Q: What surface does this minibinder cover on its target, ubiquitin-related modifier 1 from Dekkera bruxellensis?

Target: MAGGINVDVEFLGGLDSIFGGLTKAKCIVTRKDNNVPTMRDLLAYIVQNILVDREKDLCVFMQEENVRPGILVLINDTDWELEGELNYKLNNDDLISFTSTLHGG

Starting binder: LARLLMLVRREFSRRYLGRAVELYREGRLREPVRAVQRFGVRFVRAHGAEYEALGGLSDDERARRIIERVMADPEMQRLMREVEEAMQ

Predicted structure:
Amino acid sequence: MAGGINVDVEFLGGLDSIFGGLTKAKCIVTRKDNNVPTMRDLLAYIVQNILVDREKDLCVFMQEENVRPGILVLINDTDWELEGELNYKLNNDDLISFTSTLHGG
Amino acid sequence: LARLLMLVRREFSRRYLGRAVELYREGRLREPVRAVQRFGVRFVRAHGAEYEALGGLSDDERARRIIERVMADPEMQRLMREVEEAMQ
Repeated sequence: MAGGINVDVEFLGGLDSIFGGLTKAKCIVTRKDNNVPTMRDLLAYIVQNILVDREKDLCVFMQEENVRPGILVLINDTDWELEGELNYKLNNDDLISFTSTLHGG
Repeated sequence: LARLLMLVRREFSRRYLGRAVELYREGRLREPVRAVQRFGVRFVRAHGAEYEALGGLSDDERARRIIERVMADPEMQRLMREVEEAMQ
């Protein structure tokens, strides 16, 4: 059965600067095999569809297949380390927050 | 807000959850620990601006004050008791 999982994403602490100024984005995440999309799938979606300049800014958000160390990831206001990190299965209407302090202003 | 959120989350987890986080990573205490973290994060979202407005304080001092206020909240105290009970 085909379907996408709708999640809301926040970019805090200056991360919006690499995402076209968006502090919030609505994402519909799917997988070709129709299994439930995971956080790993969401990260790929963000890089593919929201990140403005991959060549310049990928390393600001990602390290290999994971988020860059130092970014706080919250799933519904809970630290993602408590929810399974990259393996967390997305649920409709989840709020996923990515927080960093990119600039020491 | 972002900096306060990061500091409060880190300090709160280390100071008040400690072993409970380890047990959660083992698949235990999931709901009690989640409830505690969620309350703290939502408190910072709702009230963090007030603490950022305090003059003459470092970000660490602001985070400490937020944590003290969170830990004094009756609902947080109830949630922490649930964690303690679940650890027994």

A: Binder helices 1 and 2 cover strand residues around target L72 and T99, and an acidic stretch from D77 to E83 that includes hydrophobic L82. Every structure and binding outcome here is computed, not measured.

Q: How does the R34K candidate compare with the starting design in affinity?

A: It is predicted to match it closely. On helix 2, lysine keeps arginine's salt bridge to target E83 and contact with T78, adding packing against L82 and E83. Either positive side chain seems to serve.

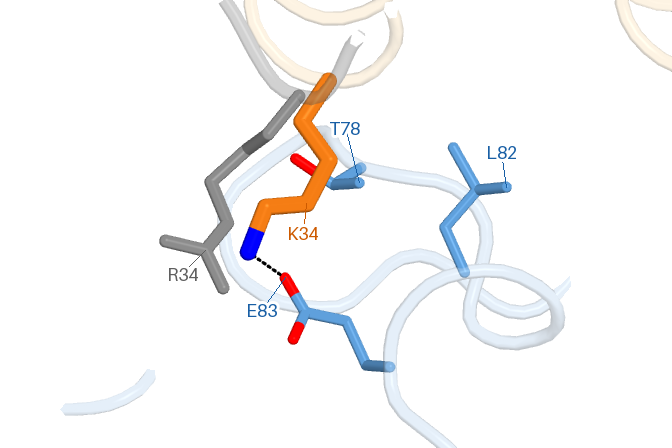
R34K beside target T78, L82 and E83, with the old side chain gray, the new one orange and target residues blue. Each close-up shows one of several predicted models, with close polar atoms joined by dashes; the text counts only contacts that most of the models share.

Q: Does R9E strengthen, weaken or preserve binding?

A: Preserves it, by this estimate. This helix 1 residue still rests on target L72, but its salt bridge to D79 becomes a pairing of like charges. That bridge appears dispensable here.

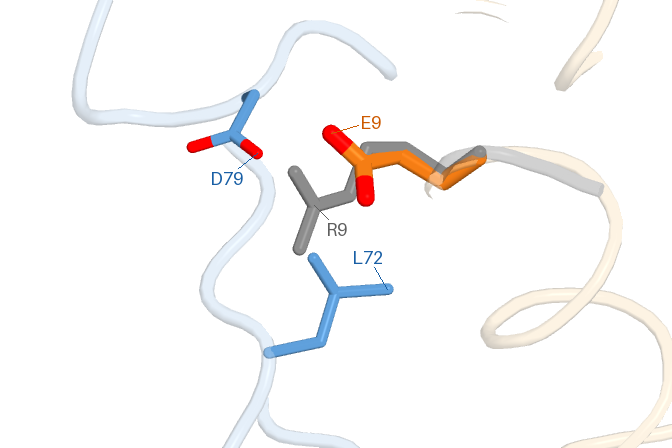
R9E beside target L72 and D79.

Q: Does M6I bring stronger binding?

A: No, predicted binding stays level. Isoleucine on helix 1 covers target L72, T99, S100 and T101, as methionine does, suggesting that this patch also accepts a branched hydrophobic residue.

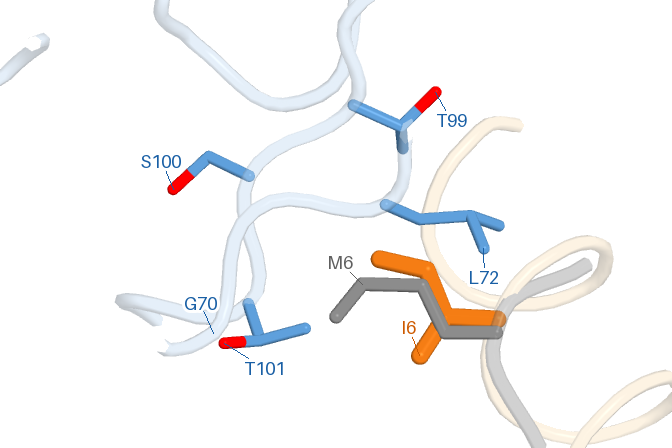
M6I beside target L72 and T99 to T101.

Q: What do M6L, R34Q, R42Y and R45E do together?

A: They greatly impair predicted binding, leaving no reliable placement on the target. The three arginines form salt bridges to target E83, D77 and E10, so removing them while adding an acid plausibly spoils the charge match.

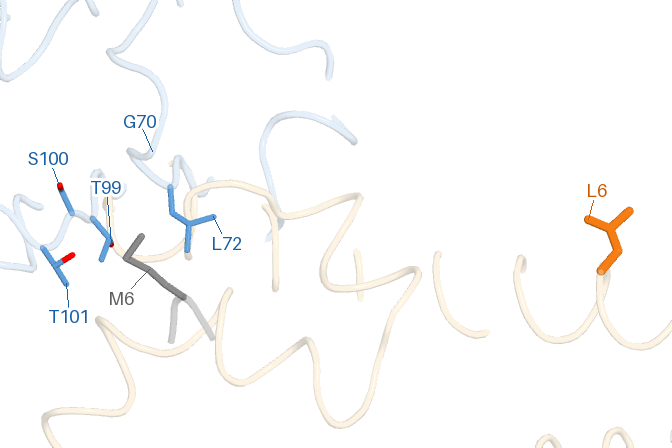
M6L overlaid on the earlier pose, near target L72 and T99 to T101.

Q: How does R9E with R34K compare with the running best?

A: It falls far short in the prediction, and its position on the target is uncertain. Each mutation is tolerated alone, and their separate contacts don't explain the combined loss.

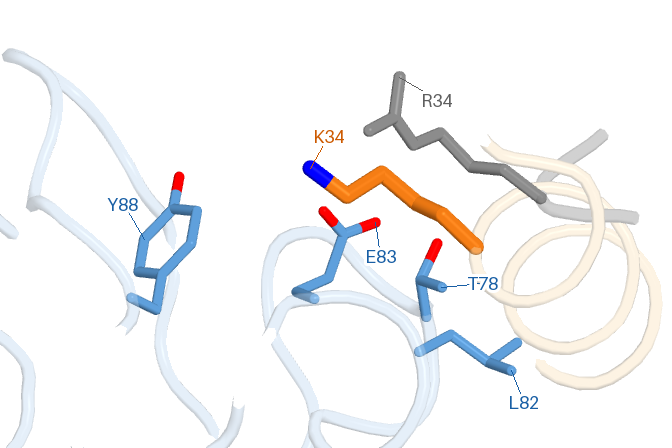
R34K overlaid on the earlier pose, near target T78, L82 and E83.

Q: What is your estimate for M6I with S13M?

A: Binding is expected to be preserved. Binder I6 meets target L72, T99 and S100, while M13, further along helix 1, finds no lasting contact, just like the serine.

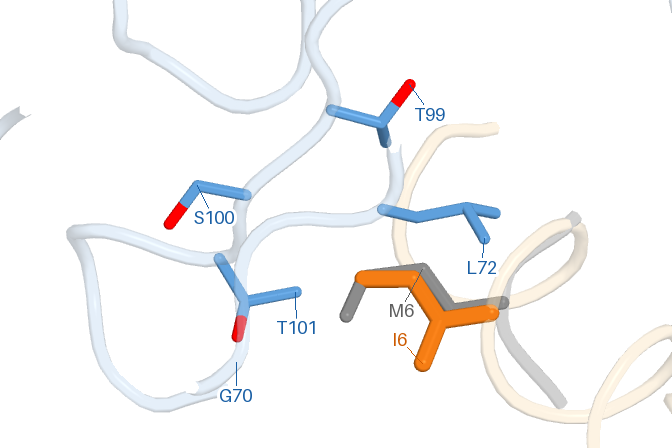
M6I near target L72, T99 and S100.

Q: Do R38Y and R45V bring stronger binding?

A: No, modelled binding weakens sharply, with no dependable pose. In the running best, R38 hydrogen-bonds to the backbone of target N76, while R45 pairs with target E10 and D77 and hydrogen-bonds to S97. Both replacements remove positive charge, a likely cost beside these acids.

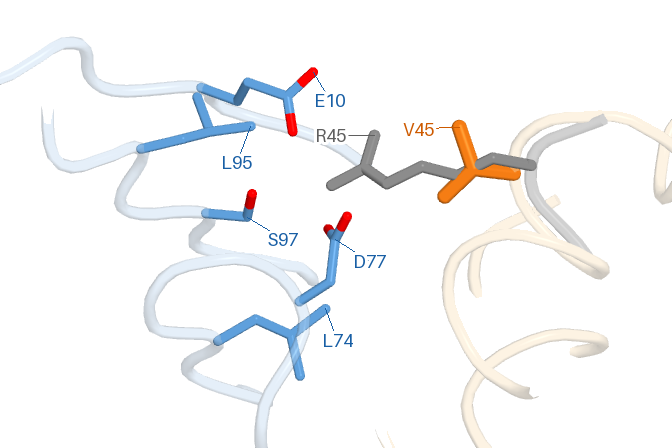
R45V overlaid on the earlier pose, near target E10, D77 and S97.

Q: Explain what M6I with R9E does.

A: It enhances predicted binding and becomes the running best. Binder I6 keeps methionine's contacts, and E9 lies against target L72 and D79 despite the like charge. Neither mutation helps alone, and the contacts offer no clear reason for the gain.

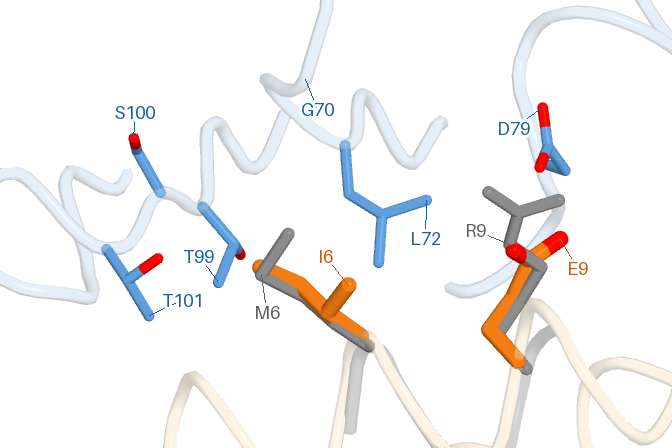
M6I and R9E beside target L72, D79 and T99 to T101.

Q: How does adding R38K and R42I compare with that design?

A: Its predicted affinity is far lower, and no pose is convincing. In the running best, R38 hydrogen-bonds to target N76 and T78, and R42 forms a salt bridge with target D77. Lysine may not reproduce arginine's hydrogen bonds, and isoleucine has no charge; either could matter.

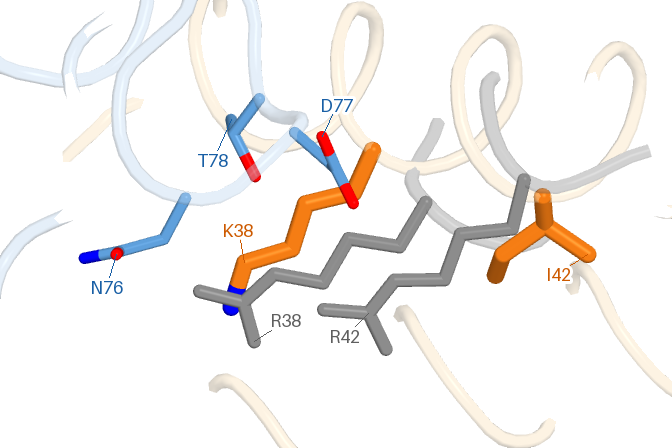
R38K and R42I overlaid on the earlier pose, near target N76, D77 and T78.

Q: Do I6A, E11L, V21L and M76Q strengthen, weaken or preserve binding?

A: Weaken it, by this estimate. Alanine at binder position 6 reaches only target T101, losing L72, T99 and S100. That lost packing is plausibly costly, but it isn't isolated. Binder residue 21 still only grazes target L82, and binder positions 11 and 76 have no steady contact.

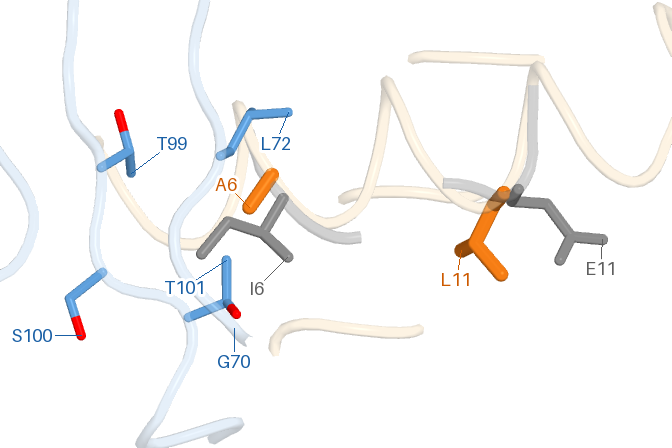
I6A and E11L, with target L72 and T99 to T101.

Q: Do R3Q, I6L, Q37N and V41Y improve on the running best?

A: No, predicted binding weakens. Binder L6 keeps isoleucine's contacts, and N37 keeps the hydrogen bond to target D79's backbone. Binder Y41 adds target L72 to L74 and D77, but Q3 loses a glancing contact with target T101, and binder R38 loses its bond to target N76. Tyrosine's bulk may disturb the fit, though no one mutation can be blamed.

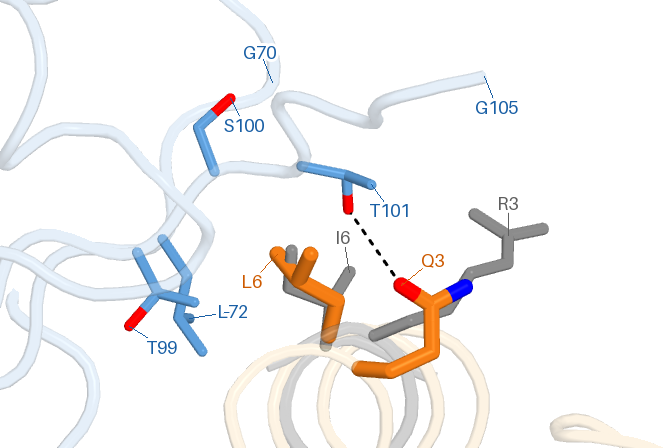
I6L and R3Q near target L72 and T99 to T101.

Q: What does V21L do alone?

A: It impairs modelled binding. This helix 1 residue goes from brushing target L82 to brushing E81, and binder I6 loses target S100. Such small shifts don't clearly explain the decline.

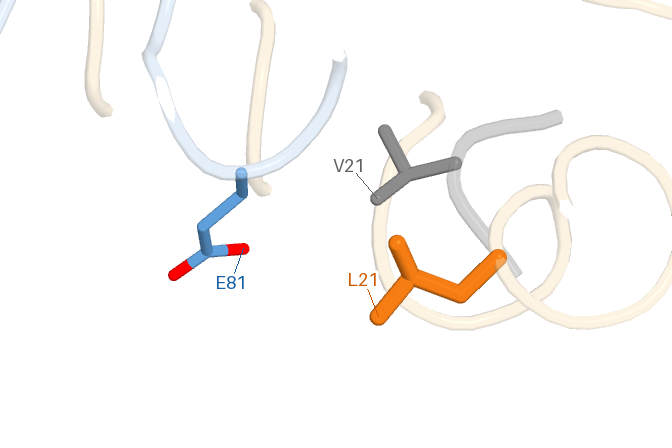
V21L near target E81, with the old binder overlaid on the new pose.

Q: How does the candidate with A2L, R3Q, E9R and R25A compare?

A: It is predicted to fall far short. Binder R9 regains its salt bridge to target D79, binder L2 still meets target L12, and binder Q3 reaches target L102. Binder loop position 25 has no steady contact either way. Undoing R9E may contribute, but the contacts don't account for so large a drop.

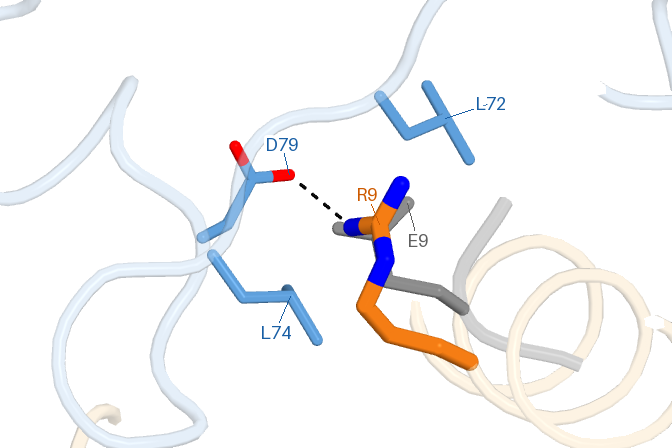
E9R beside target L72, L74 and D79.

Q: What is your estimate for E9K, V21A, Q37N and R42E?

A: Computed binding is much weaker, with no settled pose. R42E puts an acid where arginine pairs with target D77, so repulsion is a reasonable suspect, though the other mutations could share the blame.

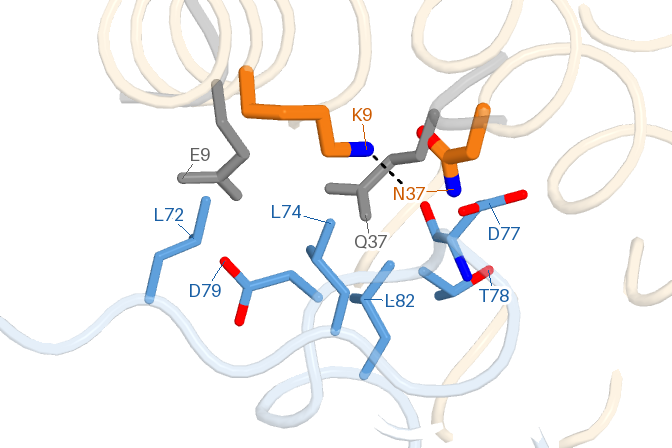
E9K and Q37N, with target L72, D77, D79 and L82.

Q: Does S13M with V21L bring stronger binding?

A: No, predicted binding matches the running best. Binder M13 now lies against target D79 and L82, which L21 only skims. Since V21L alone is unfavorable, methionine's extra reach seems to offset it. The pair is not carried forward.

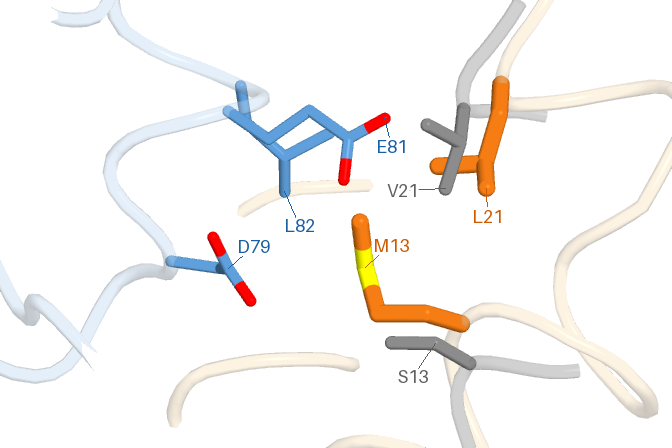
S13M and V21L near target D79, E81 and L82.

Q: Explain what E11L, S13M, R34K and V36A do.

A: They enhance predicted binding, and all four join the running best. Binder M13 gains contact with target D79 and L82, while K34 keeps the bridge to target E83 and adds T78 and L82. Binder Q37 gains a hydrogen bond to target D77's backbone, although R38 loses its bond to target N76. Binder L11 and A36 make no steady contact. Fuller packing around target L82 may help, but the credit belongs to the set.

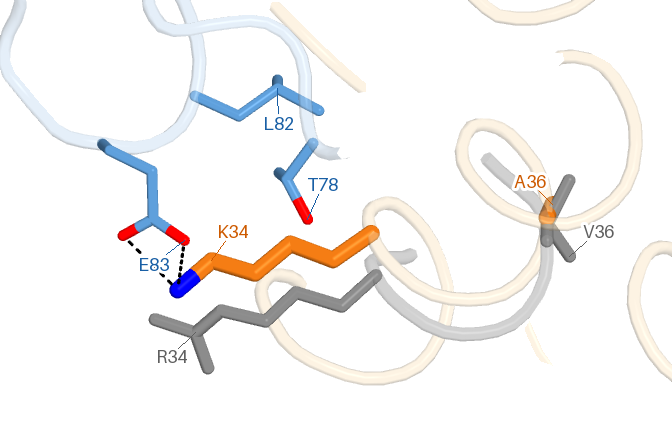
R34K and V36A, with target T78, L82 and E83.

Q: How do R10Y, M13F, R38E and R42H compare with that?

A: They fall far short in predicted affinity, and the binder cannot be placed reliably. Binder R38 and R42 both contact target D77, so an acid and a mostly neutral histidine probably suit it poorly. The two aromatics on helix 1 may also contribute.

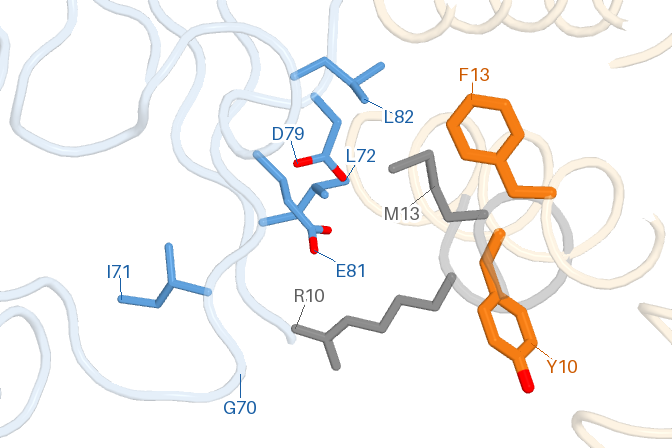
R10Y and M13F overlaid on the earlier pose, near target G70, D79 and L82.

Q: Does G40V strengthen, weaken or preserve binding?

A: Strengthens it, by this estimate, and the mutation is kept. Neither residue steadily touches the target. Replacing flexible glycine might stabilize helix 2 or fill space within the binder, but the contacts can't confirm that.

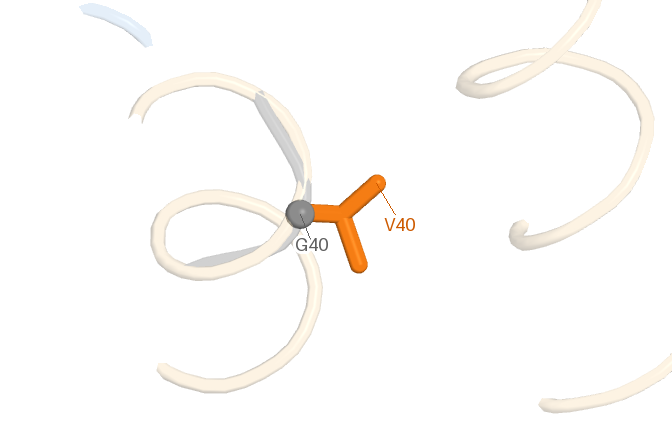
G40V, with no target residue close enough to draw.

Q: Which design is best overall?

A: The one carrying M6I, R9E, E11L, S13M, R34K, V36A and G40V, which is predicted to bind far better than the start.

Final binder: LARLLILVERLFMRRYLGRAVELYREGRLREPVKAAQRFVVRFVRAHGAEYEALGGLSDDERARRIIERVMADPEMQRLMREVEEAMQ

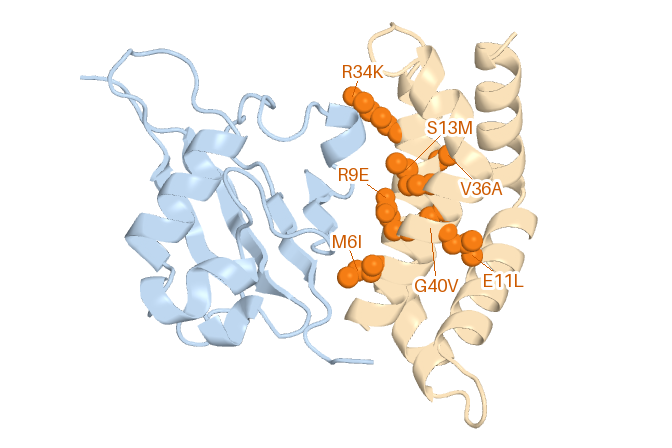
The final complex, with the target pale blue, the binder pale orange and changed side chains as orange spheres.

Q: What does this target want from a binder?

A: The predictions favor positive charge along helix 2: binder R38 and R42 at target D77, binder R45 at target E10 and D77, and lysine or arginine at position 34 for target E83. They also favor hydrophobic cover, with binder I6 on target L72 and T99, binder M13 on target L82, and binder V41 on target L74. Binder Q37 supplies hydrogen bonds to the target's backbone, and valine is preferred to glycine at position 40.

Avoid replacing binder R38, R42 or R45: every candidate doing so fares far worse in the predictions, though none changes just one residue. Be wary of alanine at binder position 6 and leucine at 21. Finally, judge mutations in combination, since R9E is predicted to be neutral alone, helpful with M6I and very costly with only R34K.